# Reshaping a minibinder for a bacterial adenine phosphoribosyltransferase, one substitution at a time

A tyrosine stands out on this patch of the target: it sits in a loop, offers a broad aromatic face, and is touched by side chains from two different binder helices. The target is adenine phosphoribosyltransferase from Flavobacteriaceae, an enzyme that salvages adenine to make AMP. The binder is a minibinder of 63 residues. Every structure and every outcome described here was computed; nothing was measured in the laboratory.

Target sequence: MTIDAITTIEECRKVLTSEIKTFPDWPEKGVNFKDVQSILFNPELASITSHYLKELLPKNKKNEYEFNKILCFDARGFLFGFDLAKIANAPMILARKPGKLPGELITQTFQKEYGTDEIQVQEGLIKPGDKVLIHDDLLATGGTAGAAAEIILKCGAQIAGFNFIMDLTFLPGRKELQKYVPNHKIKALLEF

Starting binder sequence: MSEREEYFLEYLKKVFERAKENGLSDPEIKFILFYLAFIYFDYFDADKAFKEKVIKFIKELFQ

Predicted structure:
């Protein structure tokens, strides 16, 4: 199936699965690794990816987005997150590892399988009563996205949902995020 | 190797085992493991020696 023939989210998933699964000769000859660079290097594929990520965004009965801000993670979450923010006309909030943001910061510590980690957001960007969508490229164990959810709650705001490019469904990330929102508000373009 | 590096290799092995148990194909599992490794290398500024160890470790899981 060609990019020009894509008219459904399922067709998009098939094409992306083909494009993401293989990156010739990296990390060395004979290894077929795919990463987001292959999507970014093809503007038509990137446009289709953004379109179907947008289709997964939560809307109310009036066809209005259920969020007023989008939070995206360092650095792969910024790529499509910026496009989604523009499409939704919502301010974009950067969540970054320590040492990358200026000013007064909100820091959240969280546990991964291989150690403790932290993310930071600038103070004043999230206000009480905000409805914040969380976007990242990958849902694995849910630690990173959960940490952002905790920051949002600390600010007196609400989590509107989660939007991912990929969900590793054989890992517990989706279940972990259900502590914050119902399952139907956790969306991913690709599922493994 | 540092303690974090040892835990990361154990994590990759656990991901491999769970993916196999859930019926993912070897190409799908290779993609996932290298993708997780890429995330780790970028986030923690992994040096060349550890990158080479991880690549070798992943390849050996399929032997």
């Amino acid at each position: 199936m060609t990019i020009d023939a894509i008219t459904t989210i399922e067709e998009c998933r098939k094409v992306l699965t083909s494009e993401i699964k293989t990156f010739p000769d990296w990390p060395e000859k004979g290894v077929n690794f795919k990463d987001v660079q292959s999507i970014l290097f093809n503007p038509e594929l990137a446009s289709i990816t953004s379109h179907y990520l947008k289709e997964l965004l939560p809307k109310n009965k009036k066809n209005e987005y259920e969020f007023n801000k989008i939070l995206c993670f360092d650095a792969r979450g910024f790529l499509f997150g910026f496009d989604l923010a523009k499409i939704a006309n919502a301010p974009m909030i950067l969540a970054r590892k320590p040492g990358k943001l200026p000013g007064e910061l909100i820091t959240q510590t969280f546990q991964k399988e291989y150690g403790t980690d932290e993310i930071q957001v600038q103070e004043g960007l999230i206000k009480p009563g905000d409805k914040v969508l969380i976007h990242d490229d990958l849902l694995a164990t849910g630690g990173t996205a959960g940490a952002a959810a905790e920051i949002i709650l600390k600010c007196g705001a609400q989590i509107a949902g989660f939007n991912f490019i990929m969900d590793l469904t054989f890992l517990p990330g989706r279940k972990e995020l259900q502590k914050y929102v119902p399952n139907h508000k956790i969306k991913a373009l690709l599922e493994f | 190797m540092s303690e974090r590096e040892e835990y990361f290799l154990e994590y990759l092995k656990k991901v491999f085992e769970r993916a196999k148990e859930n019926g993912l194909s070897d190409p799908e599992i290779k993609f996932i493991l290298f993708y997780l490794a890429f995330i780790y290398f970028d986030y923690f500024d992994a040096d060349k020696a550890f990158k080479e160890k991880v690549i070798k470790f992943i390849k050996e899981l399929f032997q």

The tyrosine is the target's Tyr114. In the starting model, the binder's helix 1 and helix 2 both reached it, and the surroundings were varied. Close by lay the acidic Glu113 and Asp117 and the basic Lys97. Further along were a greasy region around Phe170, Leu171 and Phe192, another around Trp26, Pro27 and Phe33, and a mixed area holding Arg76, Asp136, Asp137 and Leu138. Each mutant below was built on the running best, which at first was the starting design.

1. Against the target, the F44Y form was predicted to perform better than the running best. Residue 44 is on the binder's helix 2, where Phe44 had rested against the target's Tyr114. Tyr44 kept that contact and added a hydrogen bond to the target's Asp117, while the binder's Arg4 formed a salt bridge with the same aspartate. Neighboring Tyr43 lost its own contact and hydrogen bond there. The likely benefit is that tyrosine keeps the aromatic ring and adds a polar hydroxyl beside an acidic residue. F44Y was carried forward.

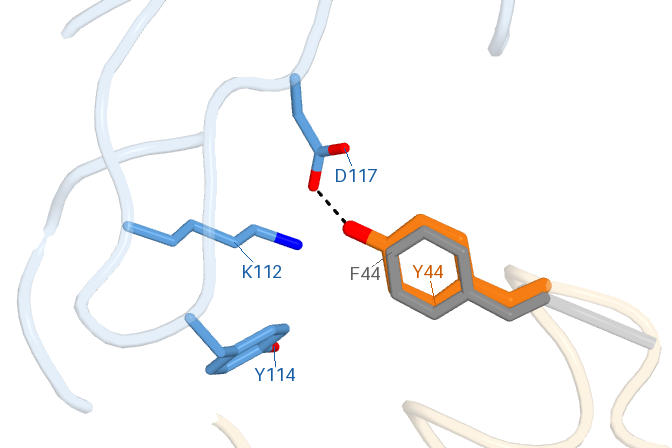
F44Y on the binder, with the old side chain in gray, the new one in orange and the target's Lys112, Tyr114 and Asp117 in blue. In every panel, a dashed line is a polar contact in that particular model; only those that persist from model to model count as bonds in the text.

2. F8V was predicted to weaken binding, and by a large margin. Residue 8 is on helix 1, where Phe8 lay against the target's Tyr114. With valine there, the model no longer gave a trustworthy placement of the binder, so no new contacts can be read from it. A plausible reason is that valine is smaller and has no aromatic ring to set against the tyrosine. Phe8 stayed.

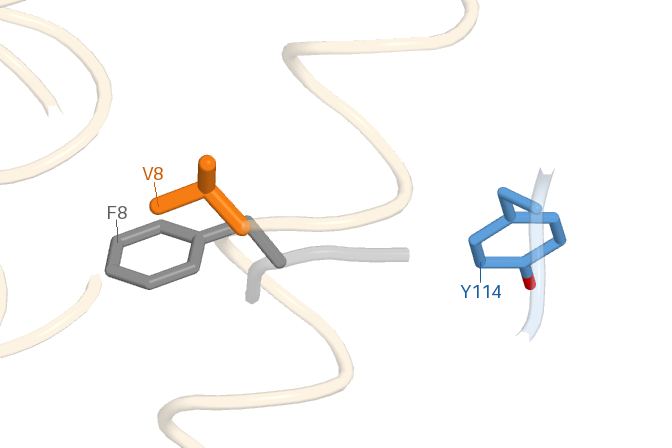
F8V on the binder, beside the target's Tyr114.

3. Introducing F38Q into the binder raised its predicted affinity for the target by a large margin. Residue 38 is on helix 2, where Phe38 had packed against the target's Trp26 and Phe33. Gln38 made only light contact with Phe33 and Arg76, so the gain did not come from a bigger local contact. Elsewhere, the backbone of Asp42 gained a hydrogen bond to the target's Lys97 and Tyr43 regained its contact with Asp117, while Arg4 lost a hydrogen bond to the backbone of Thr116. These shifts don't fully explain so large an effect, though a polar side chain may simply suit a spot beside a charged arginine. F38Q joined F44Y in the running best.

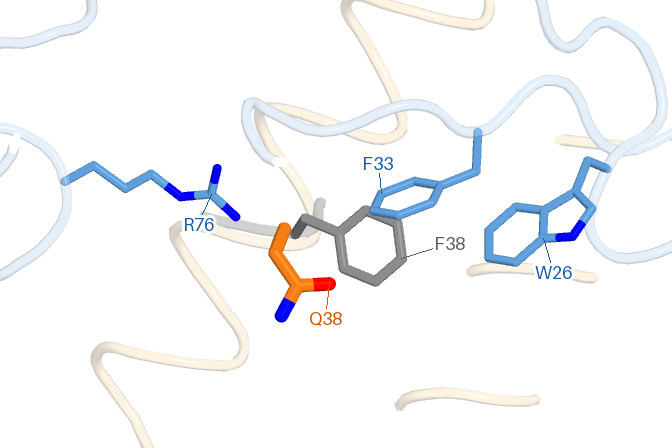
F38Q on the binder, near the target's Trp26, Phe33 and Arg76.

4. E28D on the binder: predicted binding was flat against the running best. Residue 28 is on helix 2, where Glu28 had touched the target's Lys21 and Phe192. Asp28 still touched Phe192 and formed a salt bridge with Lys21, but the hydrogen bond from the backbone of Asp42 to Lys97 disappeared. Both side chains carry a negative charge, which probably matters more here than the small difference in length. The running best kept Glu28.

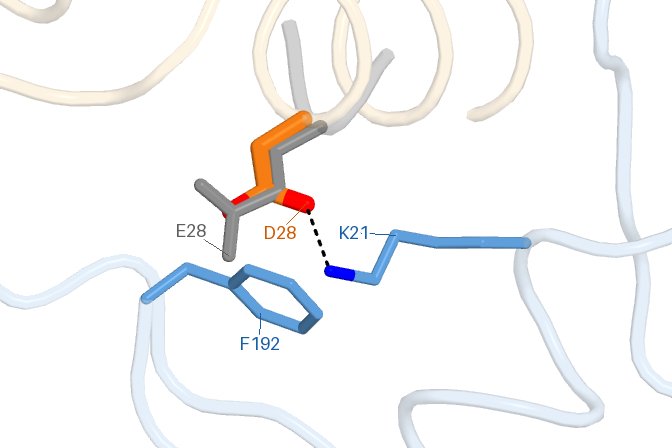
E28D on the binder, facing the target's Lys21 and Phe192.

5. With L36W in place, the binder was predicted to underperform the running best by a wide margin. Residue 36 is on helix 2, where Leu36 had nestled against the target's Leu168. The tryptophan mutant gave no dependable model of the complex, so its contacts remain unknown. Tryptophan is much larger than leucine, and the space available here may not accommodate it. Leu36 was retained.

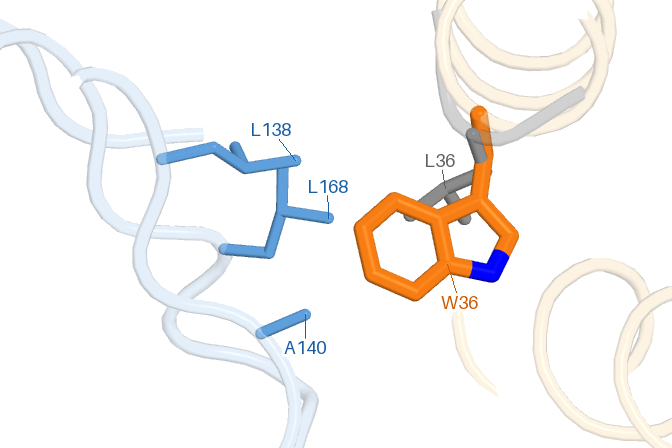
L36W on the binder, with the target's Leu138, Ala140 and Leu168.

6. Against the target, the Y7K form was predicted to perform on a par with the running best. Residue 7 is on helix 1, where Tyr7 lay against the target's Tyr114. Lys7 touched the same tyrosine, and no other contact was seen to change. Lysine's long side chain probably covers enough of the tyrosine to stand in for the lost ring. The substitution was not carried forward.

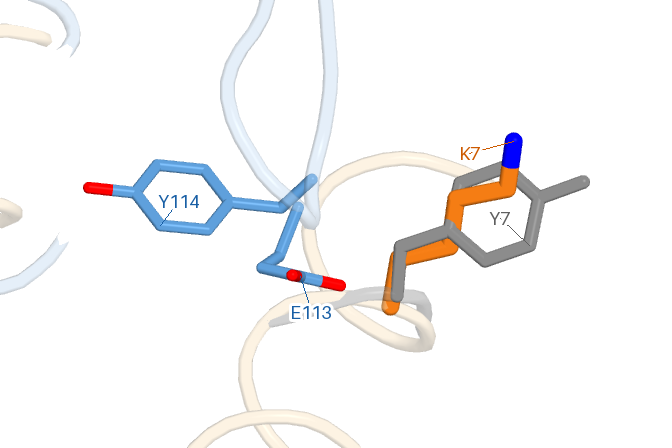
Y7K on the binder, close to the target's Glu113 and Tyr114.

7. F34I was predicted to weaken binding severely. Residue 34 is on helix 2, where Phe34 had packed on the target's Val31 and Phe33. Ile34 instead met Phe23 and Trp26. Further away, Lys14 lost its salt bridge with Glu113, Tyr35 lost its contact with Asp137, and the backbone of Asp42 lost its hydrogen bond to Lys97. Isoleucine is greasy too, but it is smaller and not aromatic, so it may fill this hydrophobic area less well. The running best stayed with Phe34.

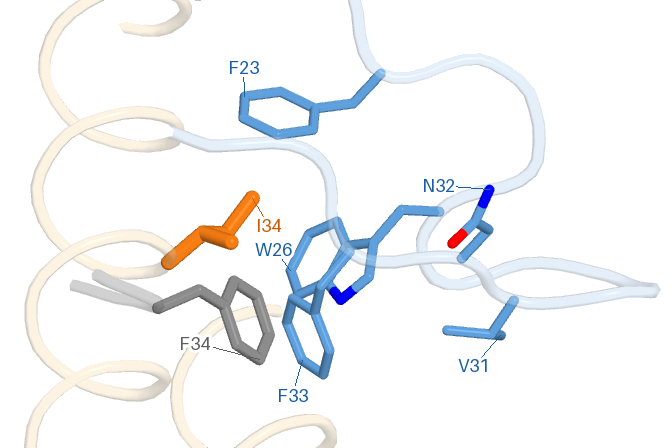
F34I on the binder, among the target's Phe23, Trp26, Val31, Asn32 and Phe33.

8. Introducing Y43I into the binder lowered its predicted affinity for the target by a large margin. Residue 43 is on helix 2. Tyr43 had touched the target's Lys97 and Asp117, its side chain had bonded to the backbone of Glu118, and its own backbone had bonded to Lys97. Ile43 only grazed Lys97 and Lys112. Contacts from Asp42 and Asp45 to Lys97, and from Tyr44 to Asp117, went as well. Isoleucine has no polar group in its side chain, so it could not replace the bond to Glu118, which probably contributed to the loss. Tyr43 remained.

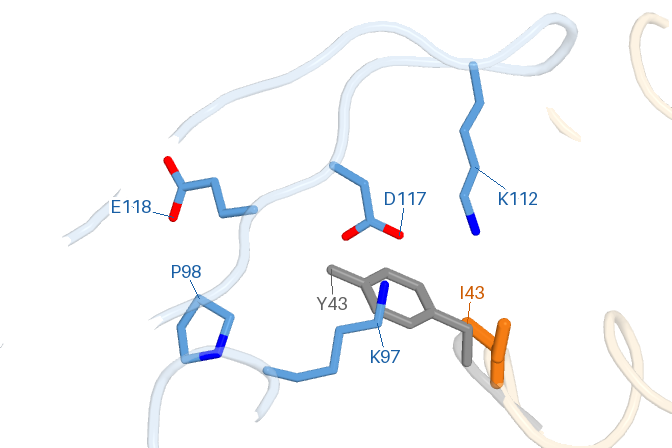
Y43I on the binder, surrounded by the target's Lys97, Pro98, Lys112, Asp117 and Glu118.

9. K14H on the binder: predicted binding was flat against the running best. Residue 14 is on helix 1, where Lys14 had formed a salt bridge with the target's Glu113. His14 made no lasting contact with the target at all. The salt bridge therefore seems to add little to the prediction, perhaps because it sits apart from the more important contacts. Lys14 was kept.

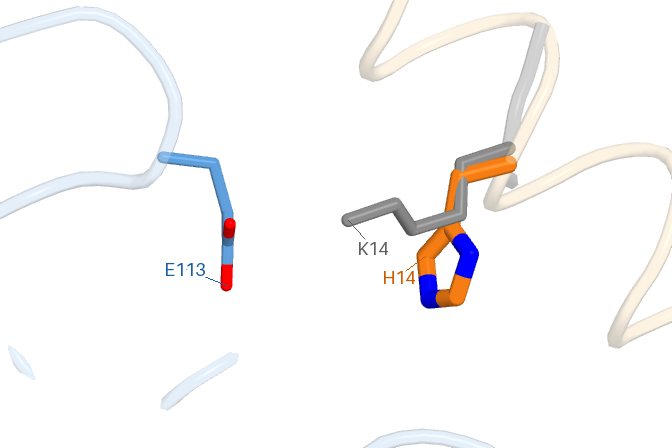
K14H on the binder, across from the target's Glu113.

10. With Y11V in place, the binder was predicted to underperform the running best by a wide margin. Residue 11 is on helix 1, where Tyr11 had packed on the target's Glu113 and Tyr114. Val11 still touched both, but Arg4 lost its contact with Tyr114, Lys14 its salt bridge with Glu113, and the backbone of Asp42 its hydrogen bond to Lys97. Valine's smaller, non-aromatic side chain probably covers the tyrosine less fully. Tyr11 stayed in the running best.

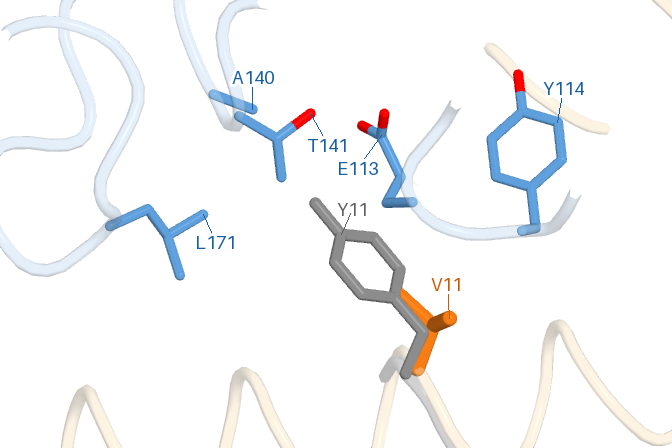
Y11V on the binder, with the target's Glu113, Tyr114, Ala140, Thr141 and Leu171.

11. Against the target, the Y11G form was predicted to perform far worse than the running best. This was the same helix 1 position, with Tyr11 again lying against the target's Glu113 and Tyr114. Glycine left the binder without a reliably modelled position on the target. Having no side chain, it has nothing to offer in place of the tyrosine, which fits the result for valine. Tyr11 was retained once more.

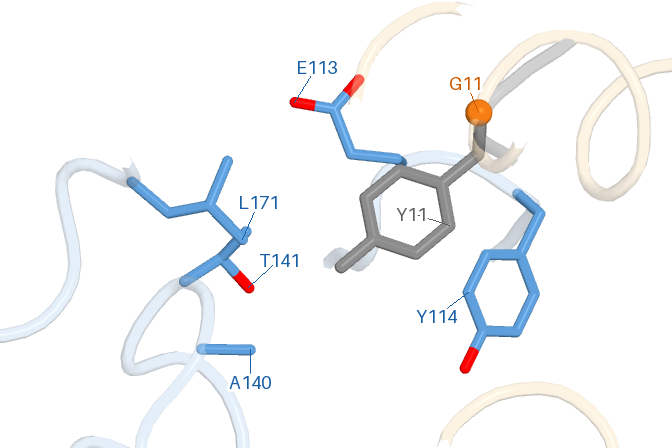
Y11G laid onto the earlier design's pose, with the target's Glu113, Tyr114, Ala140, Thr141 and Leu171.

12. I55L was predicted to have no effect on binding. Residue 55 is on helix 3, where Ile55 had no consistent contact with the target in the running best. Leu55 packed against the target's Trp26 and Pro27, yet the prediction did not move. Leucine and isoleucine are equally greasy and the same size, so the exchange is a mild one, and the added contact seems to be worth little. Ile55 was left in place.

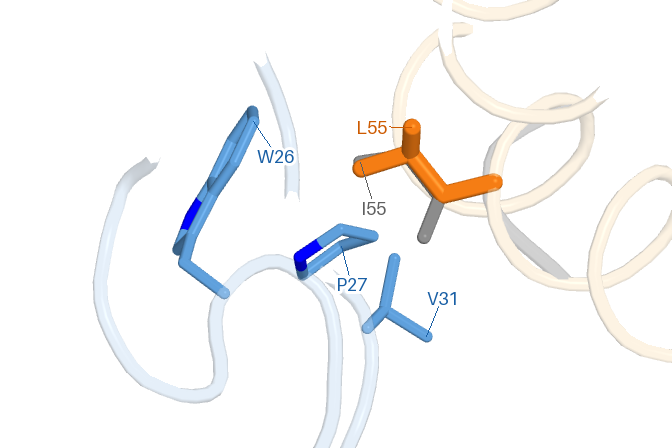
I55L on the binder, near the target's Trp26, Pro27 and Val31.

13. Introducing R4G into the binder lowered its predicted affinity for the target, a plain loss though not among the largest. Residue 4 is near the start of helix 1, where Arg4 had lain against the target's Tyr114. Gly4 hardly met that tyrosine. The substitution removes both a long side chain and a positive charge from a neighborhood that includes the acidic Asp117, and either could account for the drop. Arg4 was kept.

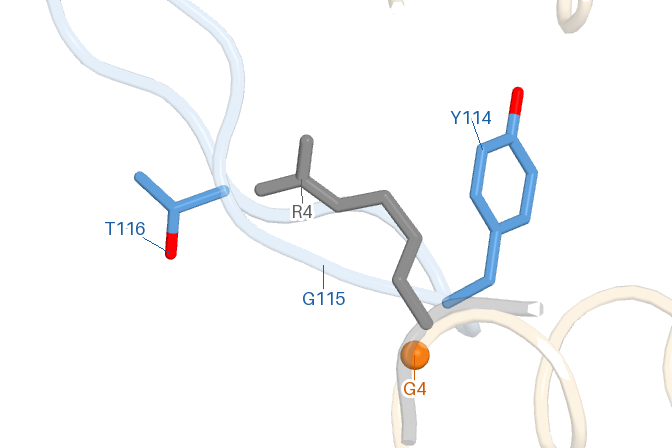
R4G on the binder, beside the target's Tyr114, Gly115 and Thr116.

14. V15F on the binder: predicted binding was far down against the running best. Residue 15 is on helix 1, where Val15 had packed on the target's Phe170 and Leu171. The phenylalanine mutant had no credible modelled arrangement on the target. Greasiness was not lacking, so the added size is the likelier problem, as though the helix sits too close to the target here for a larger side chain. Val15 stayed.

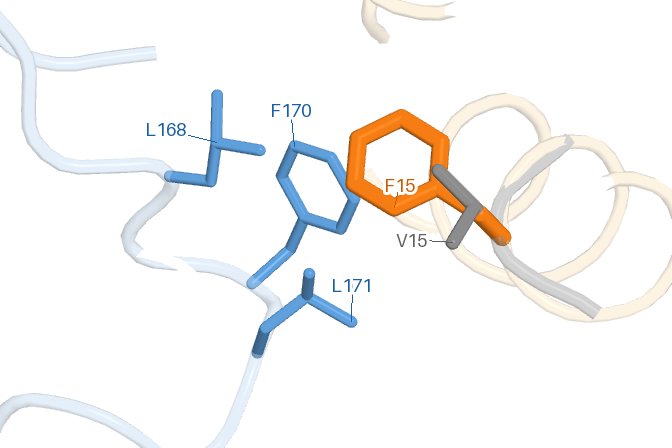
V15F laid onto the earlier design's pose, with the target's Leu168, Phe170 and Leu171.

15. With I39R in place, the binder was predicted to outperform the running best. Residue 39 is on helix 2, where Ile39 had only skimmed the target's Leu138. Arg39 packed on that leucine and formed salt bridges with Asp136 and Asp137. Arg4 also gained a hydrogen bond to the backbone of Tyr114, while the backbone of Asp42 lost its bond to Lys97. A positive charge facing neighboring aspartates is the probable source of the gain. I39R was carried forward with F44Y and F38Q.

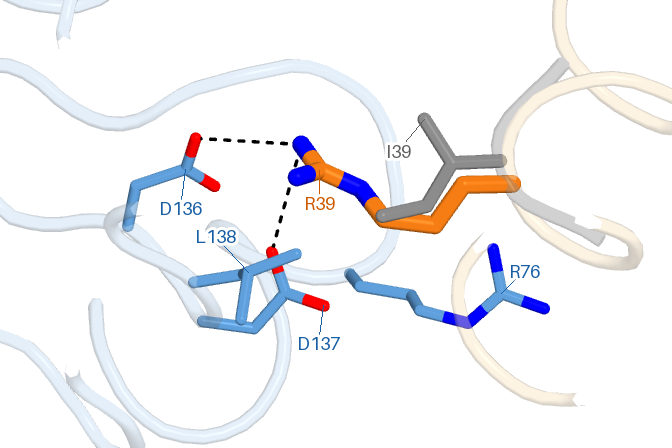
I39R on the binder, with the target's Arg76, Asp136, Asp137 and Leu138.

16. Against the target, the R39N form was predicted to perform worse than the running best. At the same helix 2 position, Asn39 gave up the salt bridges with the target's Asp136 and Asp137 and the contact with Leu138, and formed a hydrogen bond to Arg76 instead. Arg4 lost its bonds to Asp117 and the backbone of Tyr114, and Asp42 its salt bridge with Arg76. New contacts, from Phe31 to Phe23 and from the backbone of Asp42 to Lys97, did not make up for this. Asparagine is polar but uncharged, so it probably cannot replace arginine beside the aspartates. Arg39 remained.

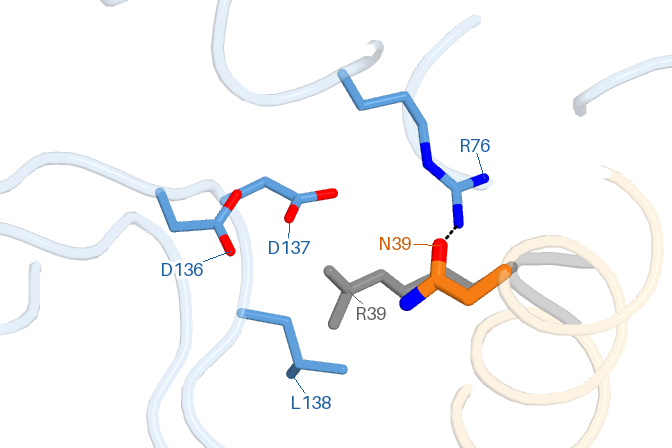
R39N on the binder, with the target's Arg76, Asp136, Asp137 and Leu138.

17. K30S was predicted to weaken binding by a large margin. Residue 30 is on helix 2, where Lys30 had made only slight contact with the target's Pro24. With serine, the model could not place the binder with any certainty. So little contact was at stake that the interface does not explain the size of the drop, and the cause is left open. The running best kept Lys30.

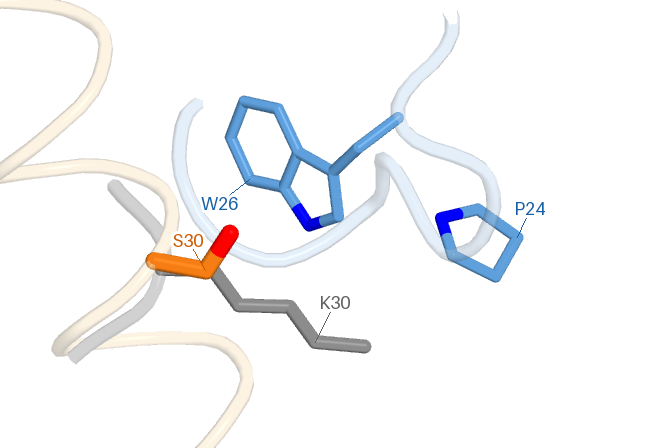
K30S laid onto the earlier design's pose, near the target's Pro24 and Trp26.

18. Introducing E28D into the binder, now with Arg39 present, kept its predicted affinity for the target about the same. Glu28 had touched the target's Lys21 and Phe192 and formed a salt bridge with Lys21; Asp28 did likewise. The binder's Phe31 also gained a contact with Lys21, and its Lys59 a salt bridge with the target's Glu28, without visible benefit. As before, the shared negative charge is the likely reason for so little change. Glu28 was retained.

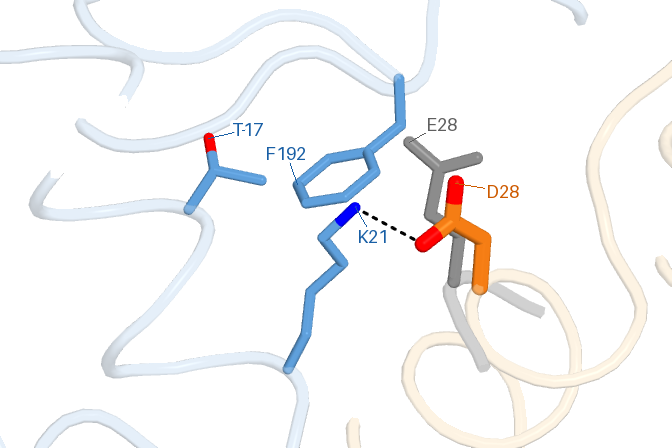
E28D on the binder in the later background, with the target's Thr17, Lys21 and Phe192.

The overall best was therefore the mutant reached with I39R, which carries F44Y, F38Q and I39R together. It was predicted to bind far better than the starting design, and its interface was modelled with confidence.

Final binder sequence: MSEREEYFLEYLKKVFERAKENGLSDPEIKFILFYLAQRYFDYYDADKAFKEKVIKFIKELFQ

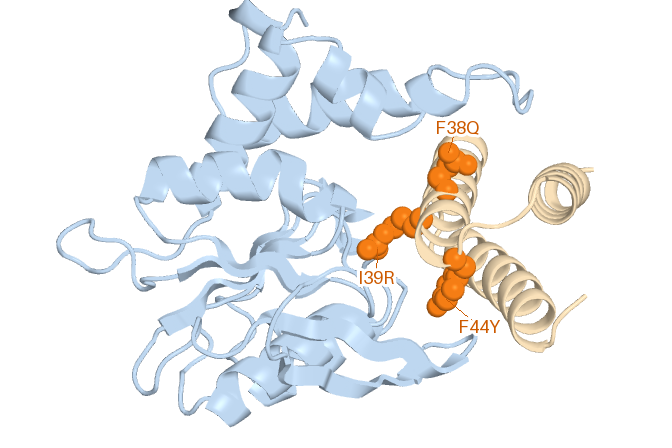
The whole final complex, with the target in pale blue, the binder in pale orange and the side chains that differ from the start shown as orange spheres.

What does this target want from a binder? Around its Tyr114, the predictions favor large side chains on helix 1: an aromatic at position 8, tyrosine at position 11, where both valine and glycine fared far worse, and arginine rather than glycine at position 4. Position 7 is more forgiving, since lysine did as well as tyrosine. On helix 2, tyrosine is favored at positions 43 and 44, where a ring with a polar group can serve both Tyr114 and its charged neighbors.

Charge should answer charge. At position 39, arginine opposite Asp136 and Asp137 was favored over both isoleucine and asparagine. At position 28, either acidic side chain suits Lys21. Not every salt bridge counts, though: losing the one from Lys14 to Glu113 cost nothing in the prediction.

In the greasy parts of the site, size needs care. The predictions favor phenylalanine over isoleucine at position 34, but the smaller valine at position 15 and leucine at position 36 over bulkier aromatics. Position 55 accepts either isoleucine or leucine. At position 38, glutamine was strongly favored over phenylalanine, a reminder that more greasy contact is not always better. Lysine at position 30 is best left alone, even though its contacts don't show why.

The things to avoid, then, are trimming the side chains that cover Tyr114, forcing bulk in beside Leu168, Phe170 and Leu171, and leaving the aspartates at 136 and 137 without a positive partner. Most of these positions were tested with a single replacement, so the advice is firmest at positions 11 and 39, where different replacements pointed the same way.